# Tuning an antibody against a DUF4258 protein

The target is a DUF4258 domain-containing protein from Negativicutes, possibly a single domain of it.

Target sequence: MYWTEHVGKRLIKRSISPDEVIQVLLHGQIIEHYEDDYPFPSCLSFSMIGTRPLHVVCSIGNGQLFIITAYEPDPTEWDTTFTKRRKEGGLS

The site spans strand residues such as Tyr34, Phe66 and Ile68, the loop from Asp36 to Phe40, and the helical Arg10 and Arg14. The binder is an antibody Fv.

Starting design: VH: EVQLVESGGGLVQPKGSLKLSCAASGFTFSDDNMNWVRQAPGKGLEWVARILKKPLDYVTYYADSVKDRFTISRDDSQSMLYLQMNNLKTEDTAMYYCVRASDQYWGQGTSVTVSS VL: DIQMTQSPASLSASVGETVTITCRASGNIHKNLAWFQQKQGKSPQLLVYNADKLADGVPSRFSGSGSGTQYSLKINSLQPEDFGSYYCQHVDVSSSTFGGGTKLEIK

Predicted starting complex, target first:
């Protein structure tokens, strides 16, 4: 499991620790798959960490896990379970 | 049917700015990650930047040679990819290509010349 | 970051010959390597992806091979349309690196 320095700085700004990312990956559920992504397929994982919902986006290839990003899901874009996208999410 | 059409190139002075555009058609633009690649006259290919699709949080990556000077962005509602180029240098002189990541489809390019 | 060293930088060959172009990566890239052909004045076109998979519509006289840090593009029985420049590319999630290119010229 690894990520770039840029992603690491973003996680710090979002107050998301490496331990929280690991907990989502170990104990969470995959809620979306992007199997056609190049160079490797990607997925979106979800877990509650205490009362805090977290999403982790990763890519899986060559026996390695690459962390693309992590965030608290926006309730205007995600339903109350944090597992399904809301249809009213607009084009911007 | 698939098209990537770059525009916005031209002649610009050093330390100037230029914004490139890439209009996409014939596919669902929002489903794919996008790249800019450049080629200096008589030289090889150099990757410039990548922007990921919305489900991947629009994450951006840059080559070291352009970091902090160039900004990649996209407008999925208009199927447009952009490259804002600031503080241009003569070594940024190149043909700039818009490239779809999934199948490595290349546009025809737009020419940028940075010269006094 | 992975660096790609492509050789030779230029190469002269006759129609009907077989040529091999090589790329060396500074670290293991696990076959995440593509080959492109660029004809004069045109955009690059994909030939090979994942080191050894031929892209759709590419003639079978092209073949890719390699693993780890060493990769090759072989062109059997050169045709007049094969002259131009060739590039290898490594693609990672966060970056992409091209080799320096090989100019293939008619002898």
């Amino acid at each position: 499991m690894y990520w770039t320095e840029h992603v690491g700085k973003r996680l710090i700004k979002r107050s998301i620790s490496p331990d929280e990312v690991i907990q989502v990956l170990l104990h969470g559920q995959i809620i979306e798959h992007y199997e056609d992504d190049y160079p490797f397929p990607s997925c979106l994982s979800f877990s509650m960490i205490g009362t805090r919902p977290l999403h982790v986006v990763c890519s899986i290839g060559n026996g390695q896990l690459f962390i693309i990003t992590a965030y608290e899901p926006d309730p205007t874009e995600w339903d109350t379970t944090f597992t399904k996208r809301r249809k009213e999410g607009g084009l911007s | 049917e698939v098209q990537l059409v770059e525009s916005g190139g031209g002649l610009v002075q050093p330390k100037g700015s230029l914004k490139l555009s890439c209009a996409a058609s014939g596919f669902t633009f929002s489903d794919d990650n996008m790249n800019w690649v450049r080629q200096a006259p008589g030289k090889g290919l150099e990757w410039v930047a990548r922007i990921l699709k919305k489900p991947l949080d629009y994450v951006t990556y840059y080559a070291d040679s352009v970091k902090d000077r160039f900004t990649i962005s996209r407008d999925d509602s208009q199927s447009m990819l952009y490259l804002q180029m600031n503080n241009l240098k003569t070594e940024d002189t190149a043909m700039y290509y818009c490239v779809r990541a999934s199948d490595q489809y290349w546009g025809q390019g737009t020419s940028v010349t940075v010269s006094s | 970051d992975i660096q790609m060293t492509q050789s030779p930088a230029s190469l002269s060959a006759s129609v009907g010959e077989t040529v091999t172009i090589t790329c060396r990566a500074s670290g293991n890239i696990h076959k995440n390597l593509a080959w492109f052909q660029q004809k004069q004045g045109k955009s690059p076109q994909l030939l090979v992806y994942n080191a050894d998979k031929l892209a759709d519509g590419v003639p079978s006289r092209f073949s890719g091979s390699g693993s780890g840090t060493q990769y090759s593009l072989k062109i059997n029985s050169l045709q007049p349309e094969d002259f131009g420049s060739y590039y290898c590319q490594h693609v990672d999630v966060s970056s992409s690196t091209f080799g320096g290119g090989t100019k293939l010229e008619i002898k």

Binder residues are marked HC (heavy chain) or LC (light chain) and numbered sequentially along each chain; unmarked residues are the target's. Each round mutates the parent sequence, the best design so far. No experiments stand behind these structures or outcomes; all are predictions.

## Round 1

Problem: Does HC L56H + HC S102K bring about stronger predicted binding than the parent's?

Solution: Yes, and both mutations are carried forward. In CDR-H2, HC His56 keeps leucine's packing on Tyr34 and Ile68, reaches Val57, and hydrogen-bonds to Asp37 and Ser42. In CDR-H3, HC Ser102 only grazed Tyr38, whereas lysine lies against the acidic Asp36. Either mutation could be responsible.

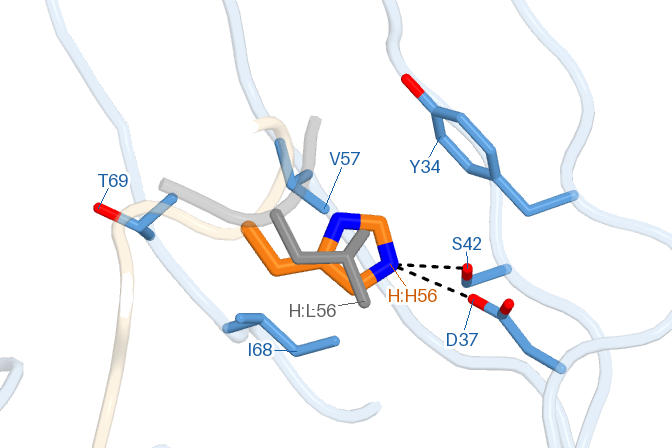
HC L56H with target Tyr34, Asp37, Ser42 and Ile68; the old side chain is gray, the new orange and the target's residues blue. In every panel, a dashed line is a polar contact in that particular model; the discussion ignores those that don't recur across predictions.

## Round 2

Problem: Describe how HC P55A + HC D57G binds compared with the parent.

Solution: It is predicted to bind far more weakly. HC Ala55 meets Tyr34 as proline did, but glycine loses HC Asp57's salt bridges to Arg10 and Arg14 and its hydrogen bond to Thr69. The missing charge is the likely cause, although both mutations may also loosen CDR-H2.

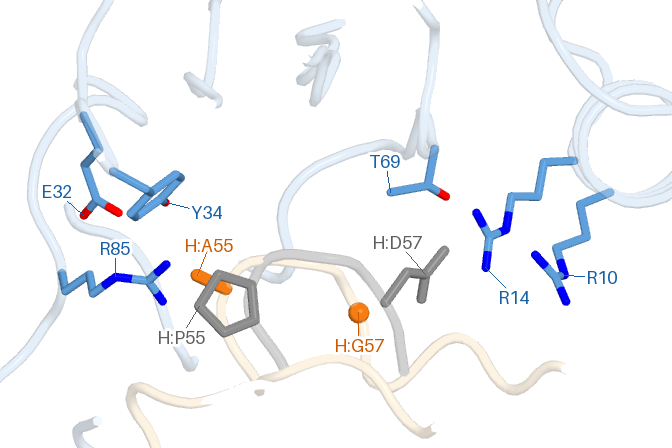
HC P55A + HC D57G with target Arg10, Arg14, Tyr34 and Thr69.

## Round 3

Problem: How does LC V91N fare against the target?

Solution: It fares worse in the prediction. Both side chains at this CDR-L3 position rest on Tyr38 and Pro39, so the contacts alone give no explanation. These rings may prefer a nonpolar neighbour.

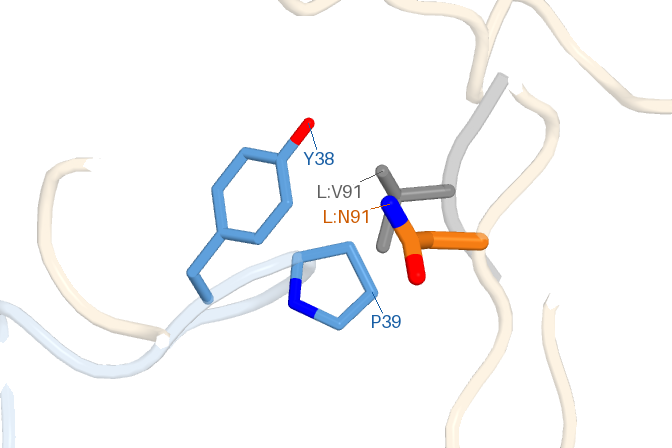
LC V91N with target Tyr38 and Pro39.

## Round 4

Problem: Does HC V59S strengthen binding?

Solution: No, predicted binding weakens. HC Val59 in CDR-H2 only brushes Arg10 and Ile68, while serine hydrogen-bonds to Arg10. That bond may not repay the loss of valine's nonpolar bulk.

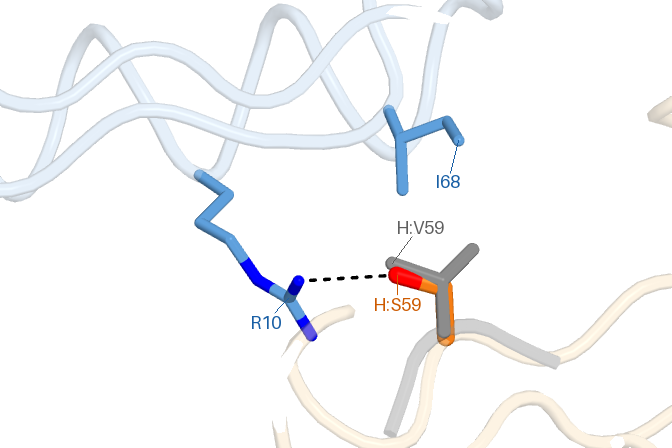
HC V59S with target Arg10 and Ile68.

## Round 5

Problem: How does HC D57E bind compared with the parent?

Solution: It is predicted to bind more tightly and becomes the parent. Glutamate keeps the salt bridges to Arg10 and Arg14 and the hydrogen bond to Thr69. It gives up packing and a backbone hydrogen bond with Arg10 but reaches Tyr71, suggesting that the longer acid fits better.

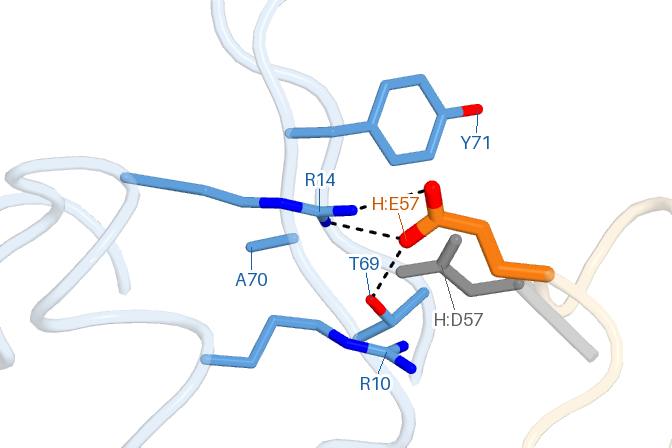
HC D57E with target Arg10, Arg14, Thr69 and Tyr71.

## Round 6

Problem: Briefly, how does LC A34P fare?

Solution: It is predicted to fare about equally, so the parent stays. Alanine and proline alike hardly reach Tyr38 from this CDR-L1 position.

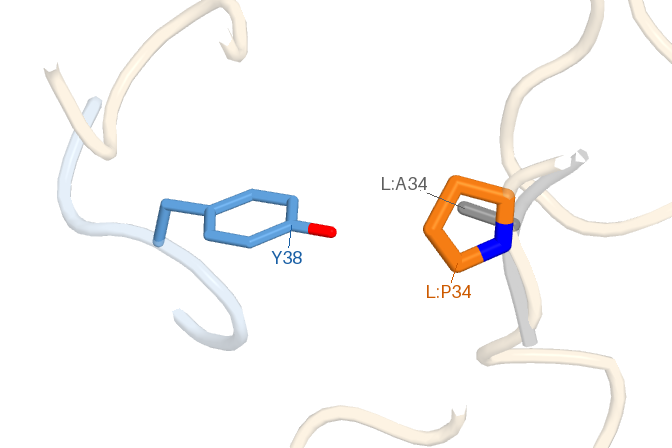
LC A34P with target Tyr38.

## Round 7

Problem: Does HC N33F bring about stronger binding?

Solution: Yes, stronger binding is predicted, and the mutation is kept. HC Asn33 in CDR-H1 scarcely met Asp37, whereas phenylalanine packs against it. Filling that space apparently outweighs the loss of packing between HC Tyr61 and Thr4, and between LC Ser94 and Phe66.

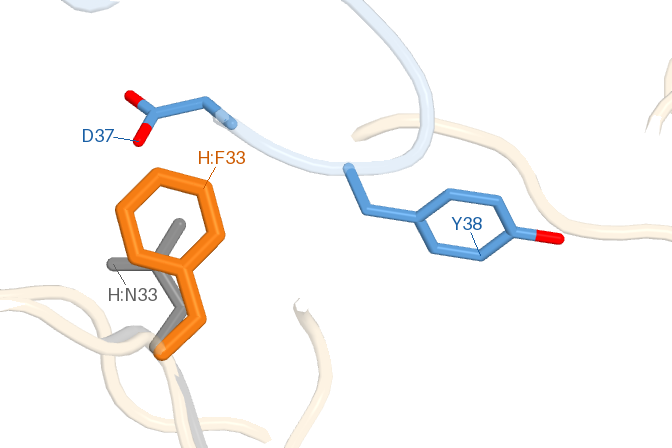
HC N33F with target Asp37 and Tyr38.

## Round 8

Problem: Describe how HC K102N binds relative to the parent.

Solution: Modelled binding is about the same, and lysine stays. Asparagine replaces packing on Asp36 with a hydrogen bond to its backbone, so a positive charge seems dispensable here.

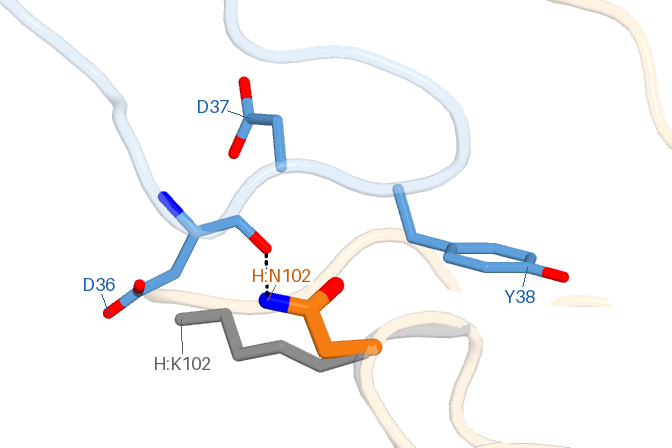
HC K102N with target Asp36, Asp37 and Tyr38.

## Round 9

Problem: Could you say how HC E57S fares?

Solution: It is predicted to fare worse. Serine still touches Thr69 but loses the hydrogen bond to it, the Tyr71 contact and the arginine salt bridges. A short, neutral side chain appears to be a poor substitute for the acid.

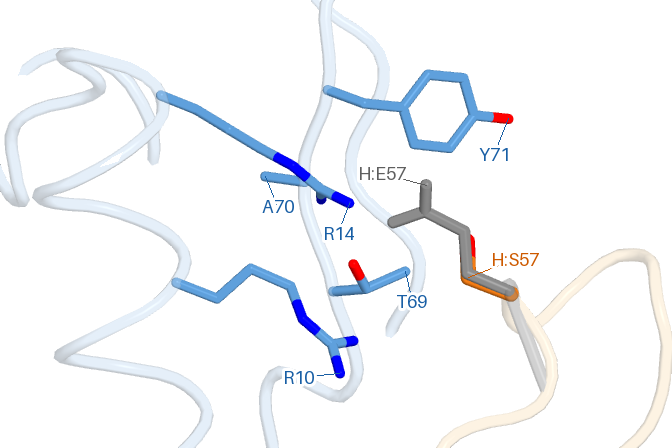
HC E57S with target Arg10, Arg14, Thr69 and Tyr71.

## Round 10

Problem: Does HC E57D + LC V93F strengthen binding?

Solution: No, computed binding weakens. HC Asp57 keeps the salt bridges but loses Tyr71. In CDR-L3, LC Phe93 retains valine's contacts with Phe40, Ser59 and Phe66 and adds Ile60, Gly61 and Gln64. Undoing round 5 could explain the decline, leaving phenylalanine's own effect unknown.

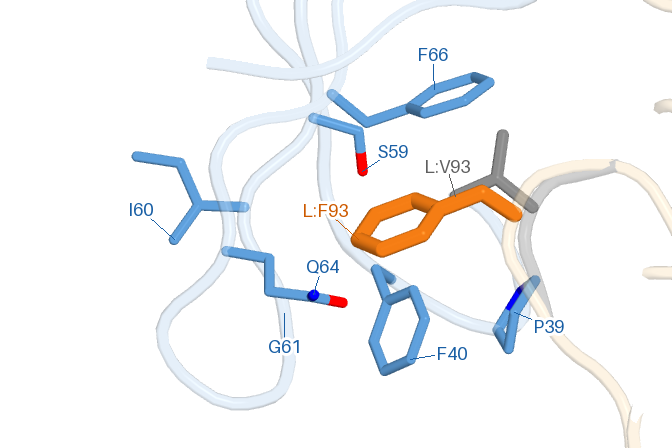
LC V93F with target Phe40, Ser59, Ile60, Gly61, Gln64 and Phe66.

## Round 11

Problem: How does HC F33S bind compared with the parent?

Solution: It is expected to bind more weakly. Serine loses the packing on Asp37 and finds no stable partner. Elsewhere, LC Ser94 regains Phe66 while LC Val93 leaves Ser59. As in round 7, bulk at HC position 33 seems useful.

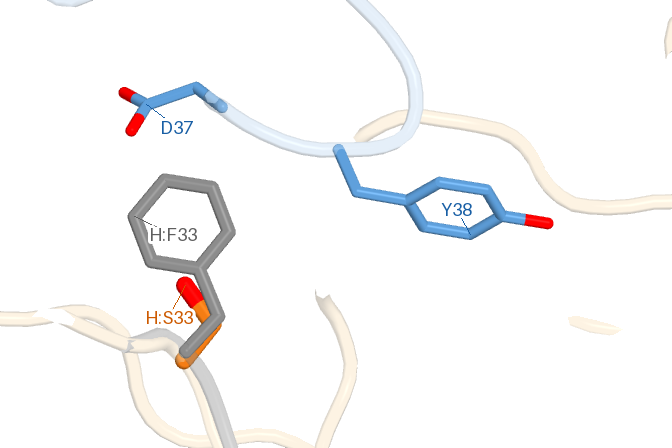
HC F33S with target Asp37 and Tyr38.

## Round 12

Problem: In short, how does LC A34G fare?

Solution: It fares about equally in the prediction and is not kept. Glycine gives up alanine's faint touch on Tyr38, which probably contributes little.

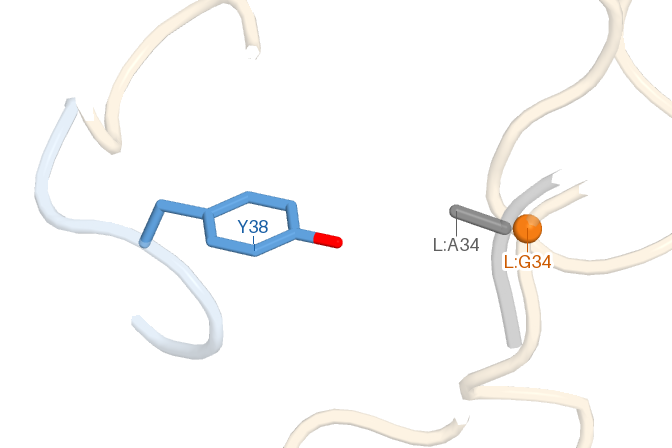
LC A34G with target Tyr38.

## Round 13

Problem: Does LC N32L + LC V93F bring about stronger binding?

Solution: No, weaker binding is predicted. In CDR-L1, LC Leu32 still meets Phe40 but cannot make asparagine's hydrogen bond to Asn62. LC Phe93 this time contacts only valine's partners, Phe40, Ser59 and Phe66. The lost bond or the larger ring could be at fault.

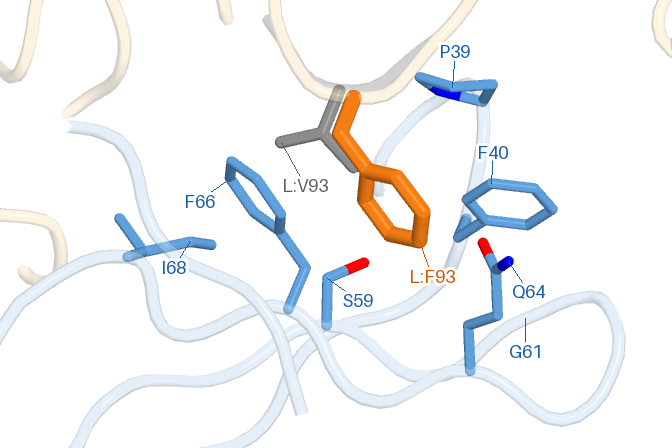
LC V93F with target Phe40, Ser59 and Phe66.

## Round 14

Problem: Describe how HC E57A binds relative to the parent.

Solution: It binds more weakly in the model. Alanine loses Arg10, Arg14 and Tyr71 and merely skims Thr69. As with serine, the result suggests that the arginines need an acidic partner.

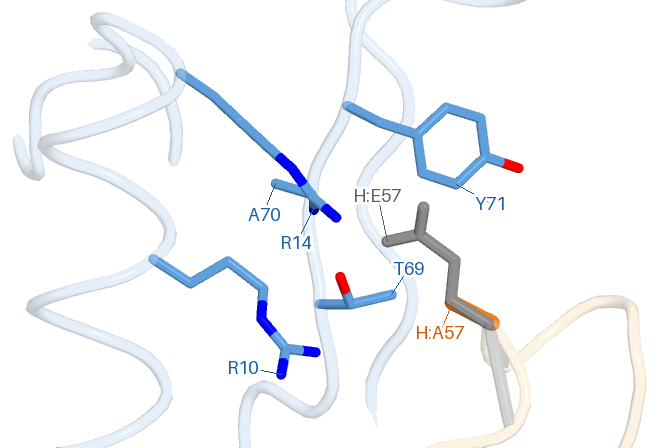
HC E57A with target Arg10, Arg14, Thr69 and Tyr71.

## Round 15

Problem: Could you describe how HC Q104K + LC A34L fares?

Solution: It is predicted to fare about equally, and the parent stays. HC Lys104 in CDR-H3 rests on Tyr38 as glutamine did. LC Leu34 and HC Phe33 now pack on that ring too, with no net benefit.

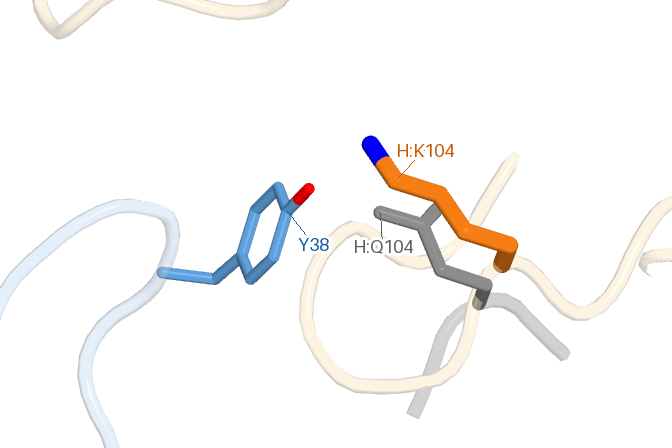
HC Q104K with target Tyr38.

## Round 16

Problem: Does HC L52M strengthen binding?

Solution: No; predicted binding roughly matches the parent's, and leucine stays. Either nonpolar side chain covers Ile68 from CDR-H2. LC Val93 loses Ser59 at no apparent cost.

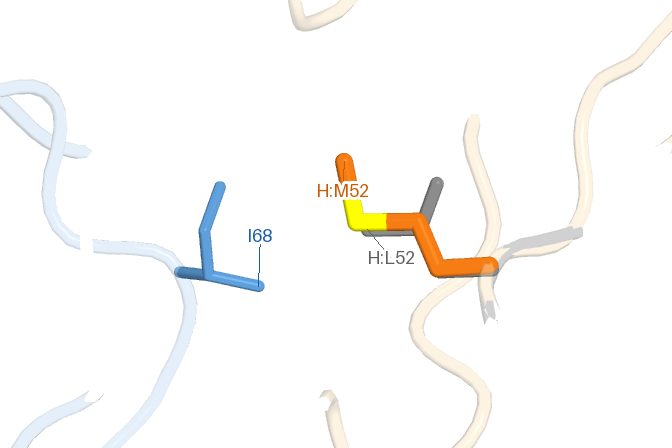
HC L52M with target Ile68.

## Round 17

Problem: How does HC K102R + LC S94P bind compared with the parent?

Solution: It is predicted to bind much as the parent does and is not kept. HC Arg102 turns packing on Asp36 into a salt bridge. In CDR-L3, LC Pro94 settles on Phe66, which serine only grazed, while LC Val93 loses Ser59. The new contacts bring no net gain.

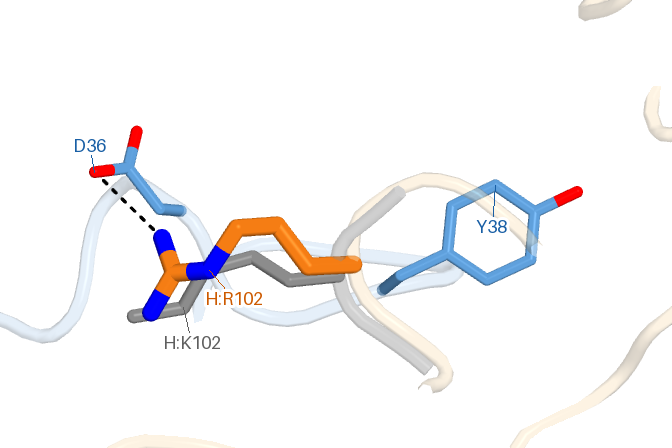
HC K102R with target Asp36 and Tyr38.

## Round 18

Problem: Briefly, how does LC N32T fare?

Solution: It fares about equally in the prediction, so asparagine stays. Threonine keeps the Phe40 contact without hydrogen-bonding to Asn62. That bond therefore seems optional, and its loss alone is unlikely to explain round 13.

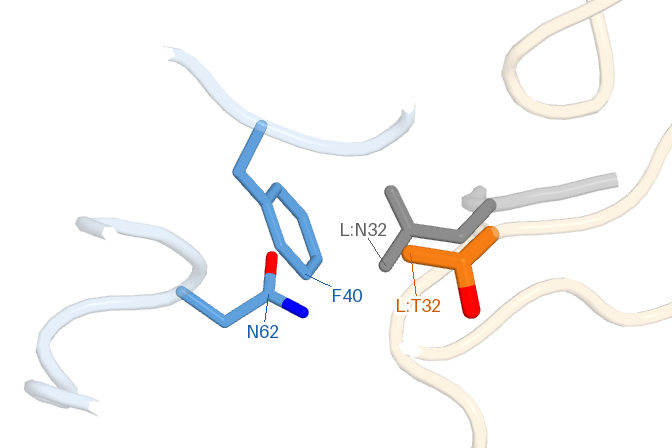
LC N32T with target Phe40 and Asn62.

## What this target wants

The best design comes from round 7 and carries HC N33F + HC L56H + HC D57E + HC S102K. It is predicted to bind far better than the start, with a confidently modelled interface.

Final design: VH: EVQLVESGGGLVQPKGSLKLSCAASGFTFSDDFMNWVRQAPGKGLEWVARILKKPHEYVTYYADSVKDRFTISRDDSQSMLYLQMNNLKTEDTAMYYCVRAKDQYWGQGTSVTVSS VL: DIQMTQSPASLSASVGETVTITCRASGNIHKNLAWFQQKQGKSPQLLVYNADKLADGVPSRFSGSGSGTQYSLKINSLQPEDFGSYYCQHVDVSSSTFGGGTKLEIK

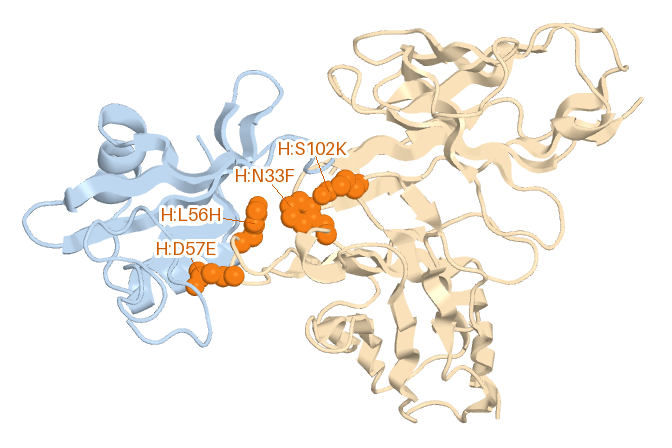
The final complex, with the target pale blue, the binder pale orange and side chains differing from the start as orange spheres.

The predictions favor an acid at HC position 57, preferably glutamate, which pairs with Arg10 and Arg14 while reaching Thr69 and Tyr71. They also favor a bulky phenylalanine at HC 33 against Asp37. HC His56 offers both packing and hydrogen bonds, though its benefit is never separated from that of HC Lys102. HC Lys53 pairs with Asp37 but is untested.

Nonpolar side chains suit the rest of the core: leucine or methionine at HC 52 and valine at HC 59 over Ile68, and LC Val91 on Tyr38 and Pro39. LC Val93 covers Phe40 and Phe66, and both variants with phenylalanine there, each carrying another mutation, are predicted to bind more weakly. HC 102 and LC 34 tolerate several side chains, and LC 32 accepts threonine.

The predictions argue against small neutral residues at HC 57, small polar ones at HC 33, and polar replacements for HC Val59 or LC Val91. An added hydrogen bond, salt bridge or patch of contact does not by itself ensure better predicted binding.